Changing a minibinder against cytochrome C

The target is cytochrome C from Hyphomicrobiales.

Target sequence: MVAVVAVWPMAVAQDMQHHHMHGPAAGAEQPQSGAAADPRDLVRLPAPMQEHMLANMRDHLAAVGEIVGNLADGKLDAAAKISEQRLGMTSLTQHDAAHLAPYMPQPMQDLGTSMHRAASRLAITIQDADVAPSVETMAAVNRGLSDTLSACNGCHAAYRIR

Starting binder sequence: MTNKEILEENYERVIEIADELEELRDEAENDHRNGSIDDDEFEIILDQLDIAIRQVERNIRRLRRLIREEEEEEEEEAA

Predicted starting complex, target first:
């Protein structure tokens, strides 16, 4: 029973209570890092570059949501295209990343490149699963998605932009 | 690797994915609080991430069920 475990497509049929409902969800009681001491390194950019960088990050977040949504809907081809075009190495041209690079510390640039490469590998992995759905290929998709998100969060754990 | 072992690895990865999406959501909330994104941009981002998190959590429940089904099959085969 291998192909059926394309675990993403079948999860969409469930709708239900979610939010780790053990207590209040909505994050109302969780401390937020933005108002208190923040241990992350601050990266200062000229205002136009800050706005450009933040717009790119917002597009990356939207792309992540769309990738996961398309995977859950069984739309693997669409998920792969979004992963390559909006998050992968192809996105660097669309986001004009070369003009931002001189304003970023080298370790931050390295983390960004690692994320974009991971997203390009993810796109290929999703395409492979689209051609040959199986428990193994869908596990590879989840591994690739986890790797990509870890790279995103690695940068967010280390840096803030101002 | 057995089917169960693959499903268990997948389960651990999907747990990590959920945690990482929650971290991205927390960062978006922080950016909104400090004025880096406006109300409209925040709403769009939050909607996408919340949808993704809900779908991932449904996937976690499905994987837990599939793993239990594999355990039951292995017990029947061993008996």
């Amino acid at each position: 029973m291998v192909a059926v475990v394309a675990v993403w497509p079948m999860a969409v049929a469930q709708d239900m209570q979610h939010h780790h409902m053990h207590g209040p969800a909505a994050g109302a009681e969780q401390p937020q890092s933005g108002a208190a001491a923040d241990p992350r390194d601050l990266v200062r950019l000229p205002a136009p570059m800050q706005e450009h960088m933040l717009a790119n990050m917002r597009d990356h977040l939207a792309a992540v949501g769309e990738i996961v949504g398309n995977l859950a809907d069984g739309k693997l081809d669409a998920a792969a295209k979004i992963s390559e075009q909006r998050l992968g190495m192809t996105s660097l041209t669309q986001h004009d990343a070369a003009h931002l690079a001189p304003y970023m510390p080298q370790p931050m640039q390295d983390l960004g490149t690692s994320m974009h490469r991971a997203a390009s590998r993810l796109a290929i992995t999703i395409q492979d699963a689209d051609v040959a759905p199986s428990v193994e290929t869908m596990a590879a998709v989840n591994r690739g998605l986890s790797d990509t998100l870890s790279a995103c969060n690695g940068c967010h754990a280390a840096y803030r932009i101002r | 690797m057995t089917n169960k072992e693959i499903l268990e690895e997948n389960y651990e990865r999907v747990i990590e994915i959920a945690d990482e999406l929650e971290e991205l959501r927390d960062e978006a909330e922080n950016d909104h609080r400090n004025g880096s994104i406006d109300d409209d941009e925040f709403e769009i981002i939050l909607d996408q991430l919340d949808i993704a998190i809900r779908q991932v959590e449904r996937n976690i429940r499905r994987l837990r069920r599939l793993i239990r089904e594999e355990e039951e099959e292995e017990e029947e085969e061993a008996a």

All structures and binding outcomes here are computed, not measured.

The first variant makes p.Glu20Gln and p.Glu23Gln in the binder's first helix. Glu20 packs against target Leu149 and Ser150 and hydrogen-bonds to Ser150 and Asn153, while Glu23 rests on target Asn153. The variant outperforms the starting design in silico and becomes the parent, the design on which further changes are made. In a shifted pose, Gln20 hydrogen-bonds to the side chain and backbone of target Ser146, and both glutamines still contact Asn153. Neutral amides may suit this uncharged patch better than carboxylates, though neither change can be credited alone.

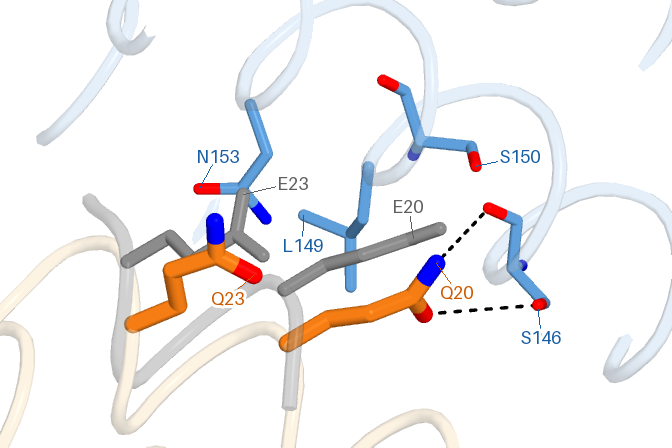
Binder changes p.Glu20Gln and p.Glu23Gln, with old side chains in gray, new ones in orange, and target Ser146, Leu149, Ser150 and Asn153 in blue. These views use one predicted model apiece and draw its polar contacts as dashes; some don't hold up in repeat predictions, and the text doesn't count them.

In the binder's second helix, p.Glu57Met replaces a glutamate that lies against target Ala13 and Met16. The variant ties with the parent in silico and is set aside. The pose moves and Met57 finds no lasting partner, which suggests that the old contacts contribute little.

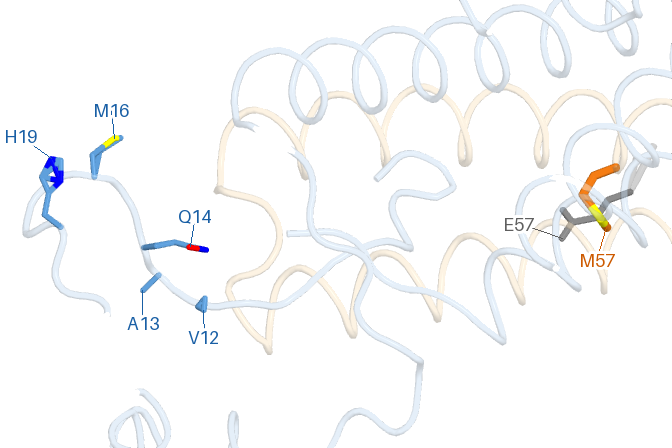
Binder change p.Glu57Met, with target Ala13 and Met16.

The change p.Ser36Asp falls in the loop between the binder's helices, where serine only grazes target Leu54. In silico, this variant outperforms the parent by a wide margin and takes its place. Asp36 forms salt bridges with target Arg160 and Arg162, while the pose shifts and binder Leu24 leaves target Leu61. Placing a negative charge beside these positively charged strand residues is the likely source of the gain.

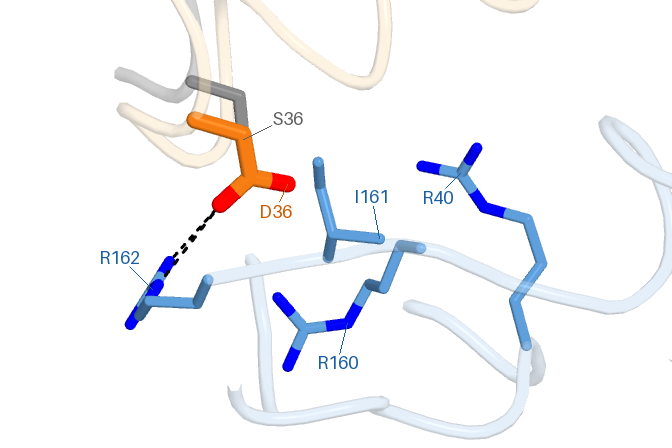
Binder change p.Ser36Asp, with target Arg160, Ile161 and Arg162.

Next come p.Ile6Val and p.Asp36Pro. Ile6, in the first helix, packs on target Val135 and Glu136, and Asp36 pairs with the target's strand arginines. The variant underperforms badly in silico and is dropped. Val6 reaches only Val135, Pro36 sits against target Leu54 without salt bridges, and contacts elsewhere rearrange. Losing the charge pairing is a plausible cause, although the smaller residue at position 6 may share the blame.

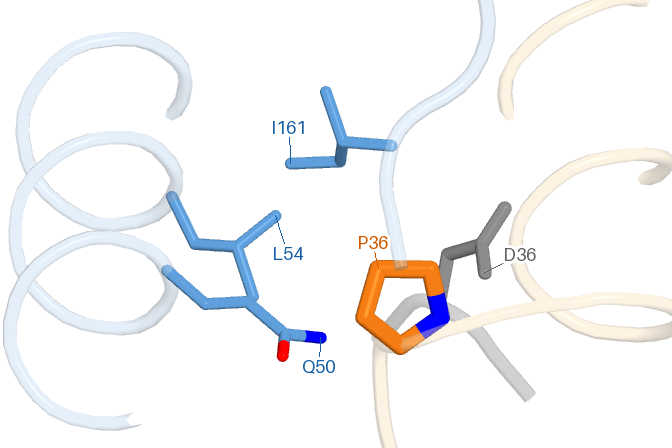
Binder change p.Asp36Pro near target Gln50, Leu54 and Ile161, with the old binder laid onto the new pose.

With p.Asp36Glu alone, the loop residue that pairs with target Arg160 and Arg162 keeps its charge and grows by one methylene. The result underperforms the parent severely in silico, so aspartate stays. Glu36 makes no salt bridge and only brushes target Leu54 and Ile161. As the pose shifts, binder Glu9 and Val14 also lose target Arg143 and Asn142, respectively. Charge alone seems insufficient here: the carboxylate must also sit at a suitable distance from the backbone.

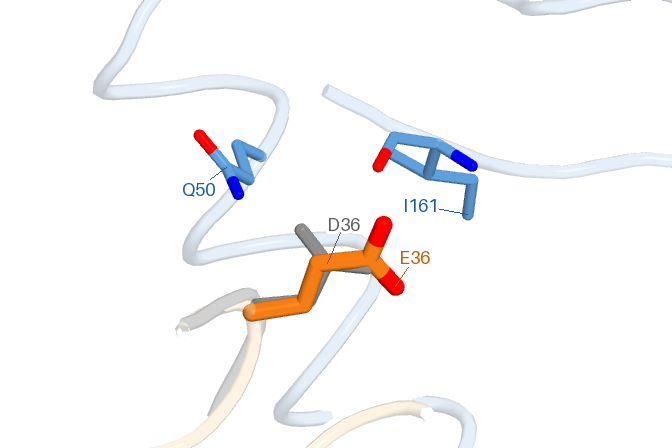
Binder change p.Asp36Glu near target Gln50 and Ile161, with the old binder laid onto the new pose.

Another variant combines p.Asn3Arg and p.Leu49Ile. Asn3, near the start of the first helix, hardly reaches target Val135, and Leu49, in the second, packs on target Leu61. This pair outperforms the parent in silico, and both changes are carried forward. Arg3 now packs on Val135, Ile49 keeps Leu61, and the adjusted pose brings binder Asn34 against target Arg160. Arginine's long aliphatic stem may cover the valine better, but its effect cannot be separated from that of the isoleucine.

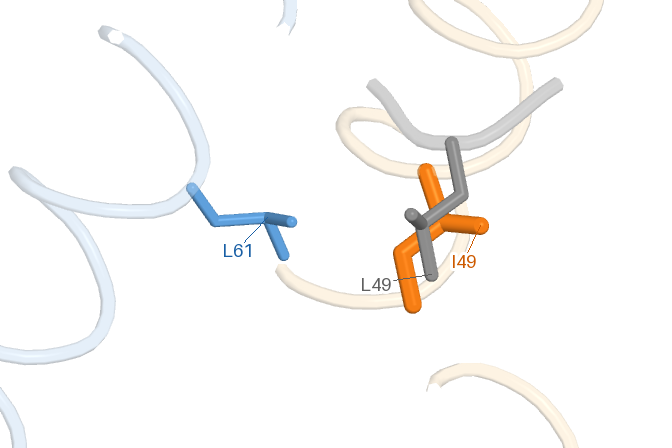
Binder change p.Leu49Ile, with target Leu61.

The changes p.Ile6Lys and p.Ile45Met replace isoleucines that touch target Val135 and Glu136 in the first case and target Leu61 in the second. In silico the variant is level with the parent, which is retained. Both new residues preserve the packing, and Lys6 adds a salt bridge to Glu136. An exposed ion pair may gain little over solvation by water, or losses elsewhere, such as binder Val14 leaving target Asn142, may offset it.

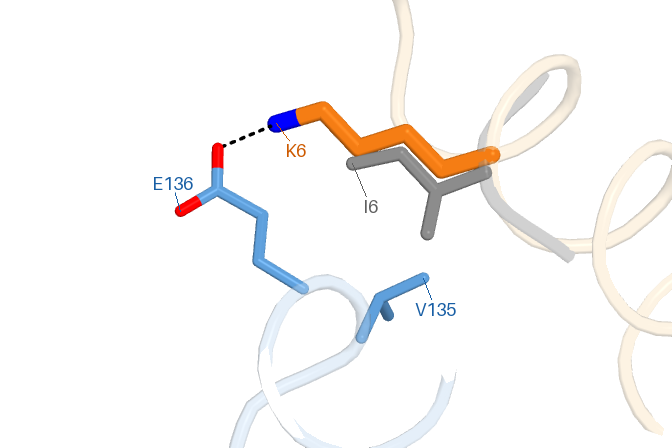
Binder change p.Ile6Lys beside target Val135 and Glu136, with the old binder laid onto the new pose.

Now p.Ile6Met is paired with p.Arg62Ser. Ile6 lies on target Val135 and Glu136, whereas Arg62, in the second helix, has no regular target partner. The combination underperforms in silico and is discarded. Met6 touches the same residues and Ser62 stays clear of the target, so the contacts do not explain the decline. Serine favors helices less than arginine does, which is one possible cost.

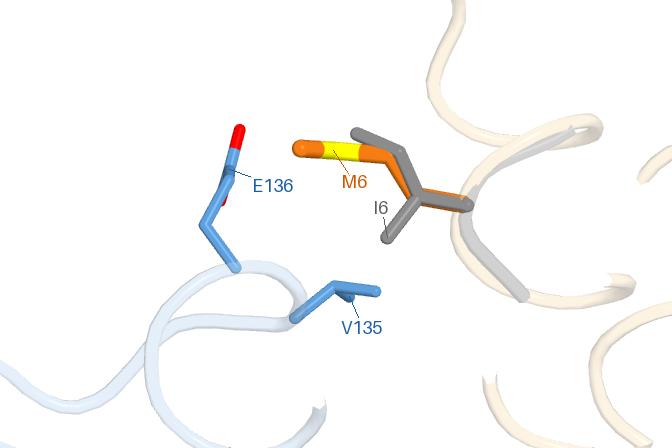
Binder change p.Ile6Met beside target Val135 and Glu136, with the old binder laid onto the new pose.

Along the first helix, p.Arg13Asp and p.Gln23Leu alter an arginine lying against target Asn142, Arg143 and Ser146 and a glutamine resting on target Asn153. The variant underperforms the parent in silico, and neither change is kept. Asp13 gains a salt bridge to Arg143 and Leu23 still packs on Asn153, but binder residues 13, 16 and 20 all lose contact with Ser146. That loss may outweigh the new ion pair, and either change could be responsible.

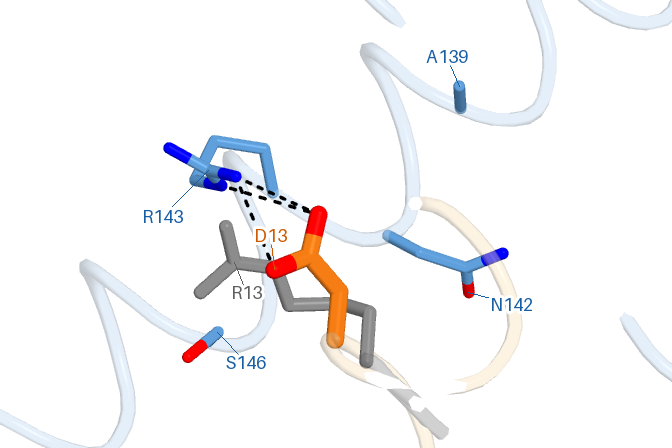
Binder change p.Arg13Asp, with target Asn142, Arg143 and Ser146.

In the second helix, p.Ile44Leu and p.Asn59Ile are made together. Ile44 packs on target Arg58, and Asn59 has only a glancing contact with target Asn142. Outperforming the parent in silico, this variant becomes the new one. Leu44 keeps Arg58, Ile59 settles on target Val68 and Ala72, and the shifted pose brings binder Ile37 and Glu41 onto target Leu54. A hydrophobic side chain on the nonpolar Val68 and Ala72 patch is an attractive explanation, though Ile59 is not tested alone.

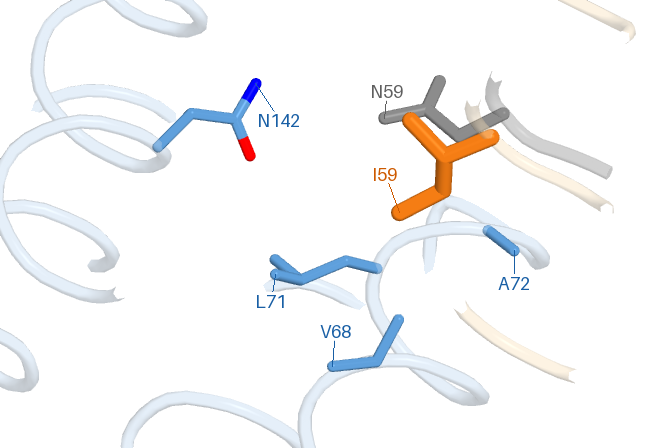
Binder change p.Asn59Ile, with target Val68, Leu71, Ala72 and Asn142.

The pair p.Arg13Val and p.Gln48Glu involves both helices. Arg13 packs on target Asn142 and Arg143, and Gln48 on target Leu61 and Ala62. In silico there is little to separate variant and parent, so the parent stands. Both replacements keep the same neighbors, suggesting that this packing does not need arginine's charge or glutamine's amide.

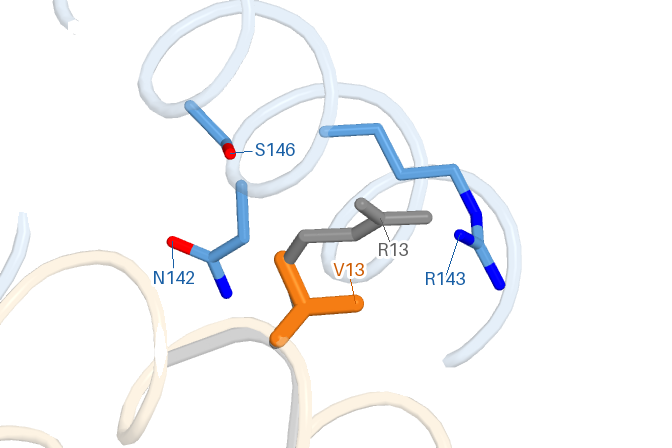
Binder change p.Arg13Val, with target Asn142, Arg143 and Ser146.

A further variant carries p.Glu27Thr and p.Ile45Tyr. Glu27, late in the first helix, forms a salt bridge with target Arg40 and packs on His156, while Ile45 now only skims target Arg58 and Leu61. The variant matches the parent in silico and is not adopted. Thr27 keeps His156 without the salt bridge, and Tyr45 packs on target Met57 and Leu61. The effects may cancel, or both may be small.

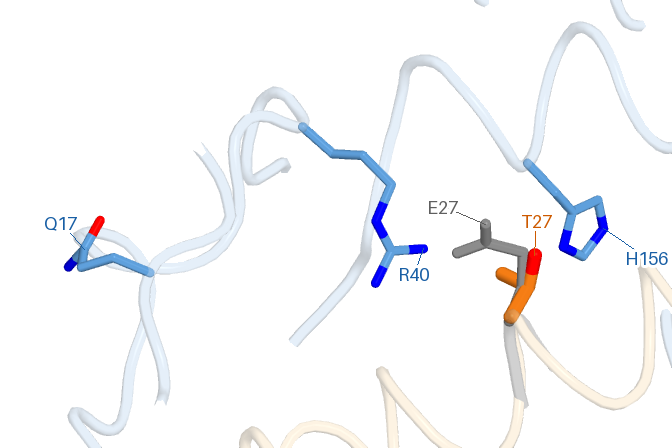
Binder change p.Glu27Thr, with target Arg40 and His156.

The single change p.Asn10Gln lengthens a first-helix amide that packs on target Ala139 and hydrogen-bonds to Asn142. Performance in silico is about the same, and Asn10 remains. In a shifted pose, Gln10 preserves those contacts, reaches target Met138 and hydrogen-bonds to the backbone of target Val135. The added contacts may only repay the cost of ordering a more flexible side chain.

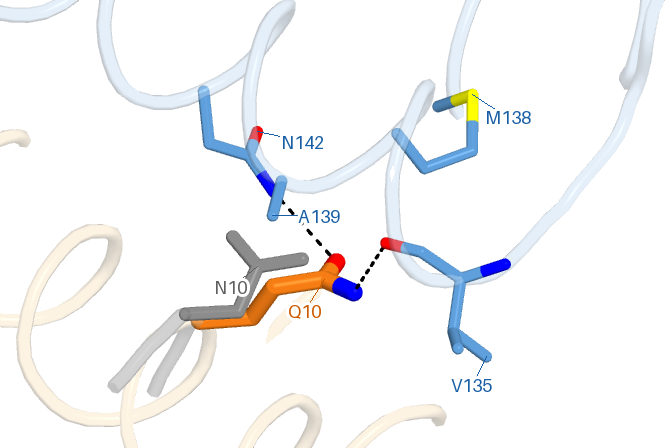
Binder change p.Asn10Gln, with target Val135, Met138, Ala139 and Asn142.

The reversion p.Asp36Ser removes the loop aspartate, which pairs with target Arg160 and Arg162 and shares a backbone hydrogen bond with target Gln50. It underperforms in silico, leaving the parent in place. Ser36 keeps the Gln50 bond and adds one to the backbone of target Ile161, but the salt bridges vanish and the pose moves. Neutral hydrogen bonding apparently cannot replace a well-placed charge here.

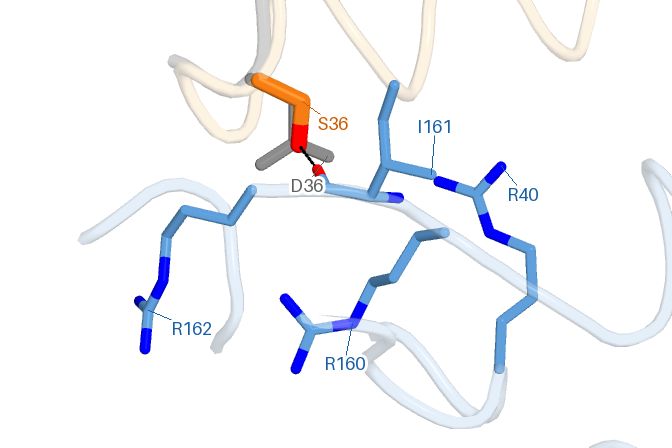
Binder change p.Asp36Ser, with target Arg160, Ile161 and Arg162.

With p.Arg13Leu and p.Val56Arg, the residues replaced are an arginine on target Asn142 and Arg143 and a second-helix valine on target Val68. The variant draws even with the parent in silico and is not carried forward. Leu13 extends its packing to target Ala139, while Arg56 makes only faint contact with Val68. A gain in one helix could be masking a loss in the other.

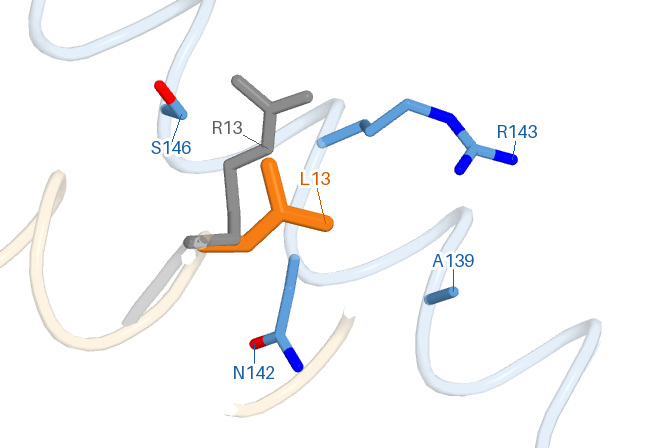
Binder change p.Arg13Leu, with target Ala139, Asn142 and Arg143.

The change p.Asp19Gly removes a first-helix side chain with no persistent target contact. In silico the outcome is essentially unchanged, and the parent is kept. Gly19 also stays out of the interface, which probably explains the tolerance, although glycine generally destabilizes helices.

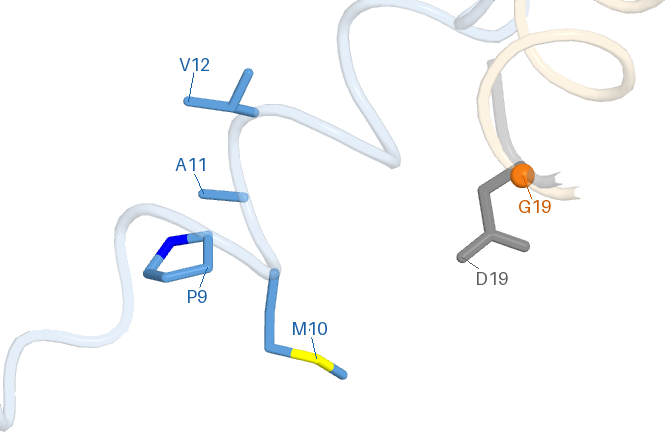
Binder change p.Asp19Gly, with target Pro9, Met10, Ala11 and Val12.

Also in the first helix, p.Gln23Glu and p.Asp31Glu replace a glutamine on target Asn153 and an aspartate that forms a salt bridge with target Arg40. This variant underperforms in silico and is rejected. Both contacts survive, but the pose shifts and binder Asp36 loses its backbone hydrogen bond to target Gln50. A cost for negative charge at position 23 would agree with the first variant, though the longer residue 31 could equally be disturbing the nearby loop.

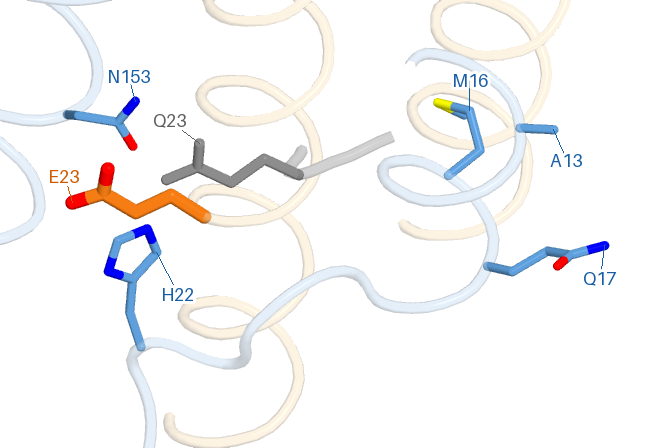
Binder change p.Gln23Glu, with target Met16, Gln17 and Asn153.

The changes p.Glu27Ile and p.Glu57Arg replace one glutamate that contacts target Arg40 and His156 and another that now has no stable partner. The variant performs on a par with the parent in silico, so neither is taken up. Ile27 keeps His156 but gives up the salt bridge, and Arg57 makes no lasting contact. As with threonine, the ion pair at position 27 looks dispensable, perhaps because binder Asp31 also engages Arg40.

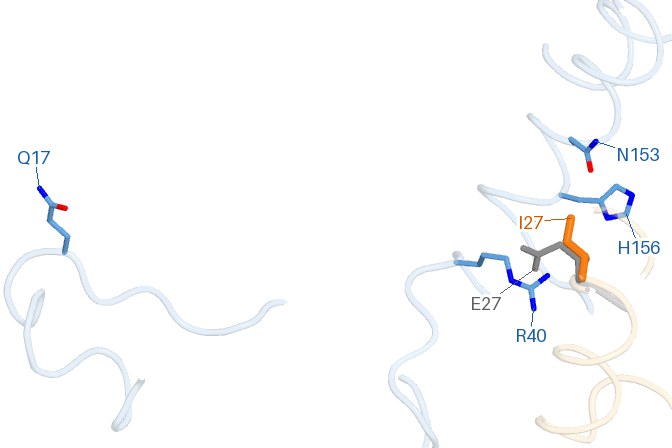
Binder change p.Glu27Ile, with target Arg40, Asn153 and His156.

The best design overall is the standing parent, with p.Asn3Arg, p.Glu20Gln, p.Glu23Gln, p.Ser36Asp, p.Ile44Leu, p.Leu49Ile and p.Asn59Ile. It far outperforms the starting design in silico, and its interface is predicted with confidence.

Final binder sequence: MTRKEILEENYERVIEIADQLEQLRDEAENDHRNGDIDDDEFELILDQIDIAIRQVERIIRRLRRLIREEEEEEEEEAA

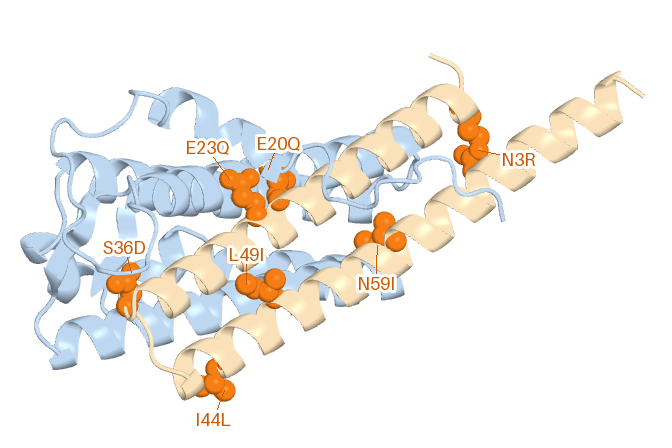
The whole final complex, with the target in pale blue, the binder in pale orange, and side chains that differ from the start as orange spheres.

Most clearly, the predictions favor aspartate at binder position 36, facing target Arg160 and Arg162. Serine and glutamate each do worse there, as does a variant containing proline.

Along the first helix, the favored design places Arg3, Ile6 and Leu7 on target Val135, an amide at position 10 beside target Asn142, and hydrophobic Ile17 and Leu21 on target Leu149. Neutral glutamines at 20 and 23 face the target's polar Ser146, Ser150 and Asn153. In the second helix, Glu41 and Leu44 meet target Arg58, Ile49 covers target Leu61, and Ile59 lies on target Val68 and Ala72. Support for these choices is less direct, since most come from paired changes or were never varied.

Binder positions 19, 27, 45 and 57 appear tolerant, and position 13 accepts valine or leucine. The predictions argue against altering Asp36 and, more tentatively, against aspartate at 13 or replacing Gln23. They also give no reason to add contacts for their own sake, since variants with new salt bridges from positions 6 and 13 bring no gain in predicted binding.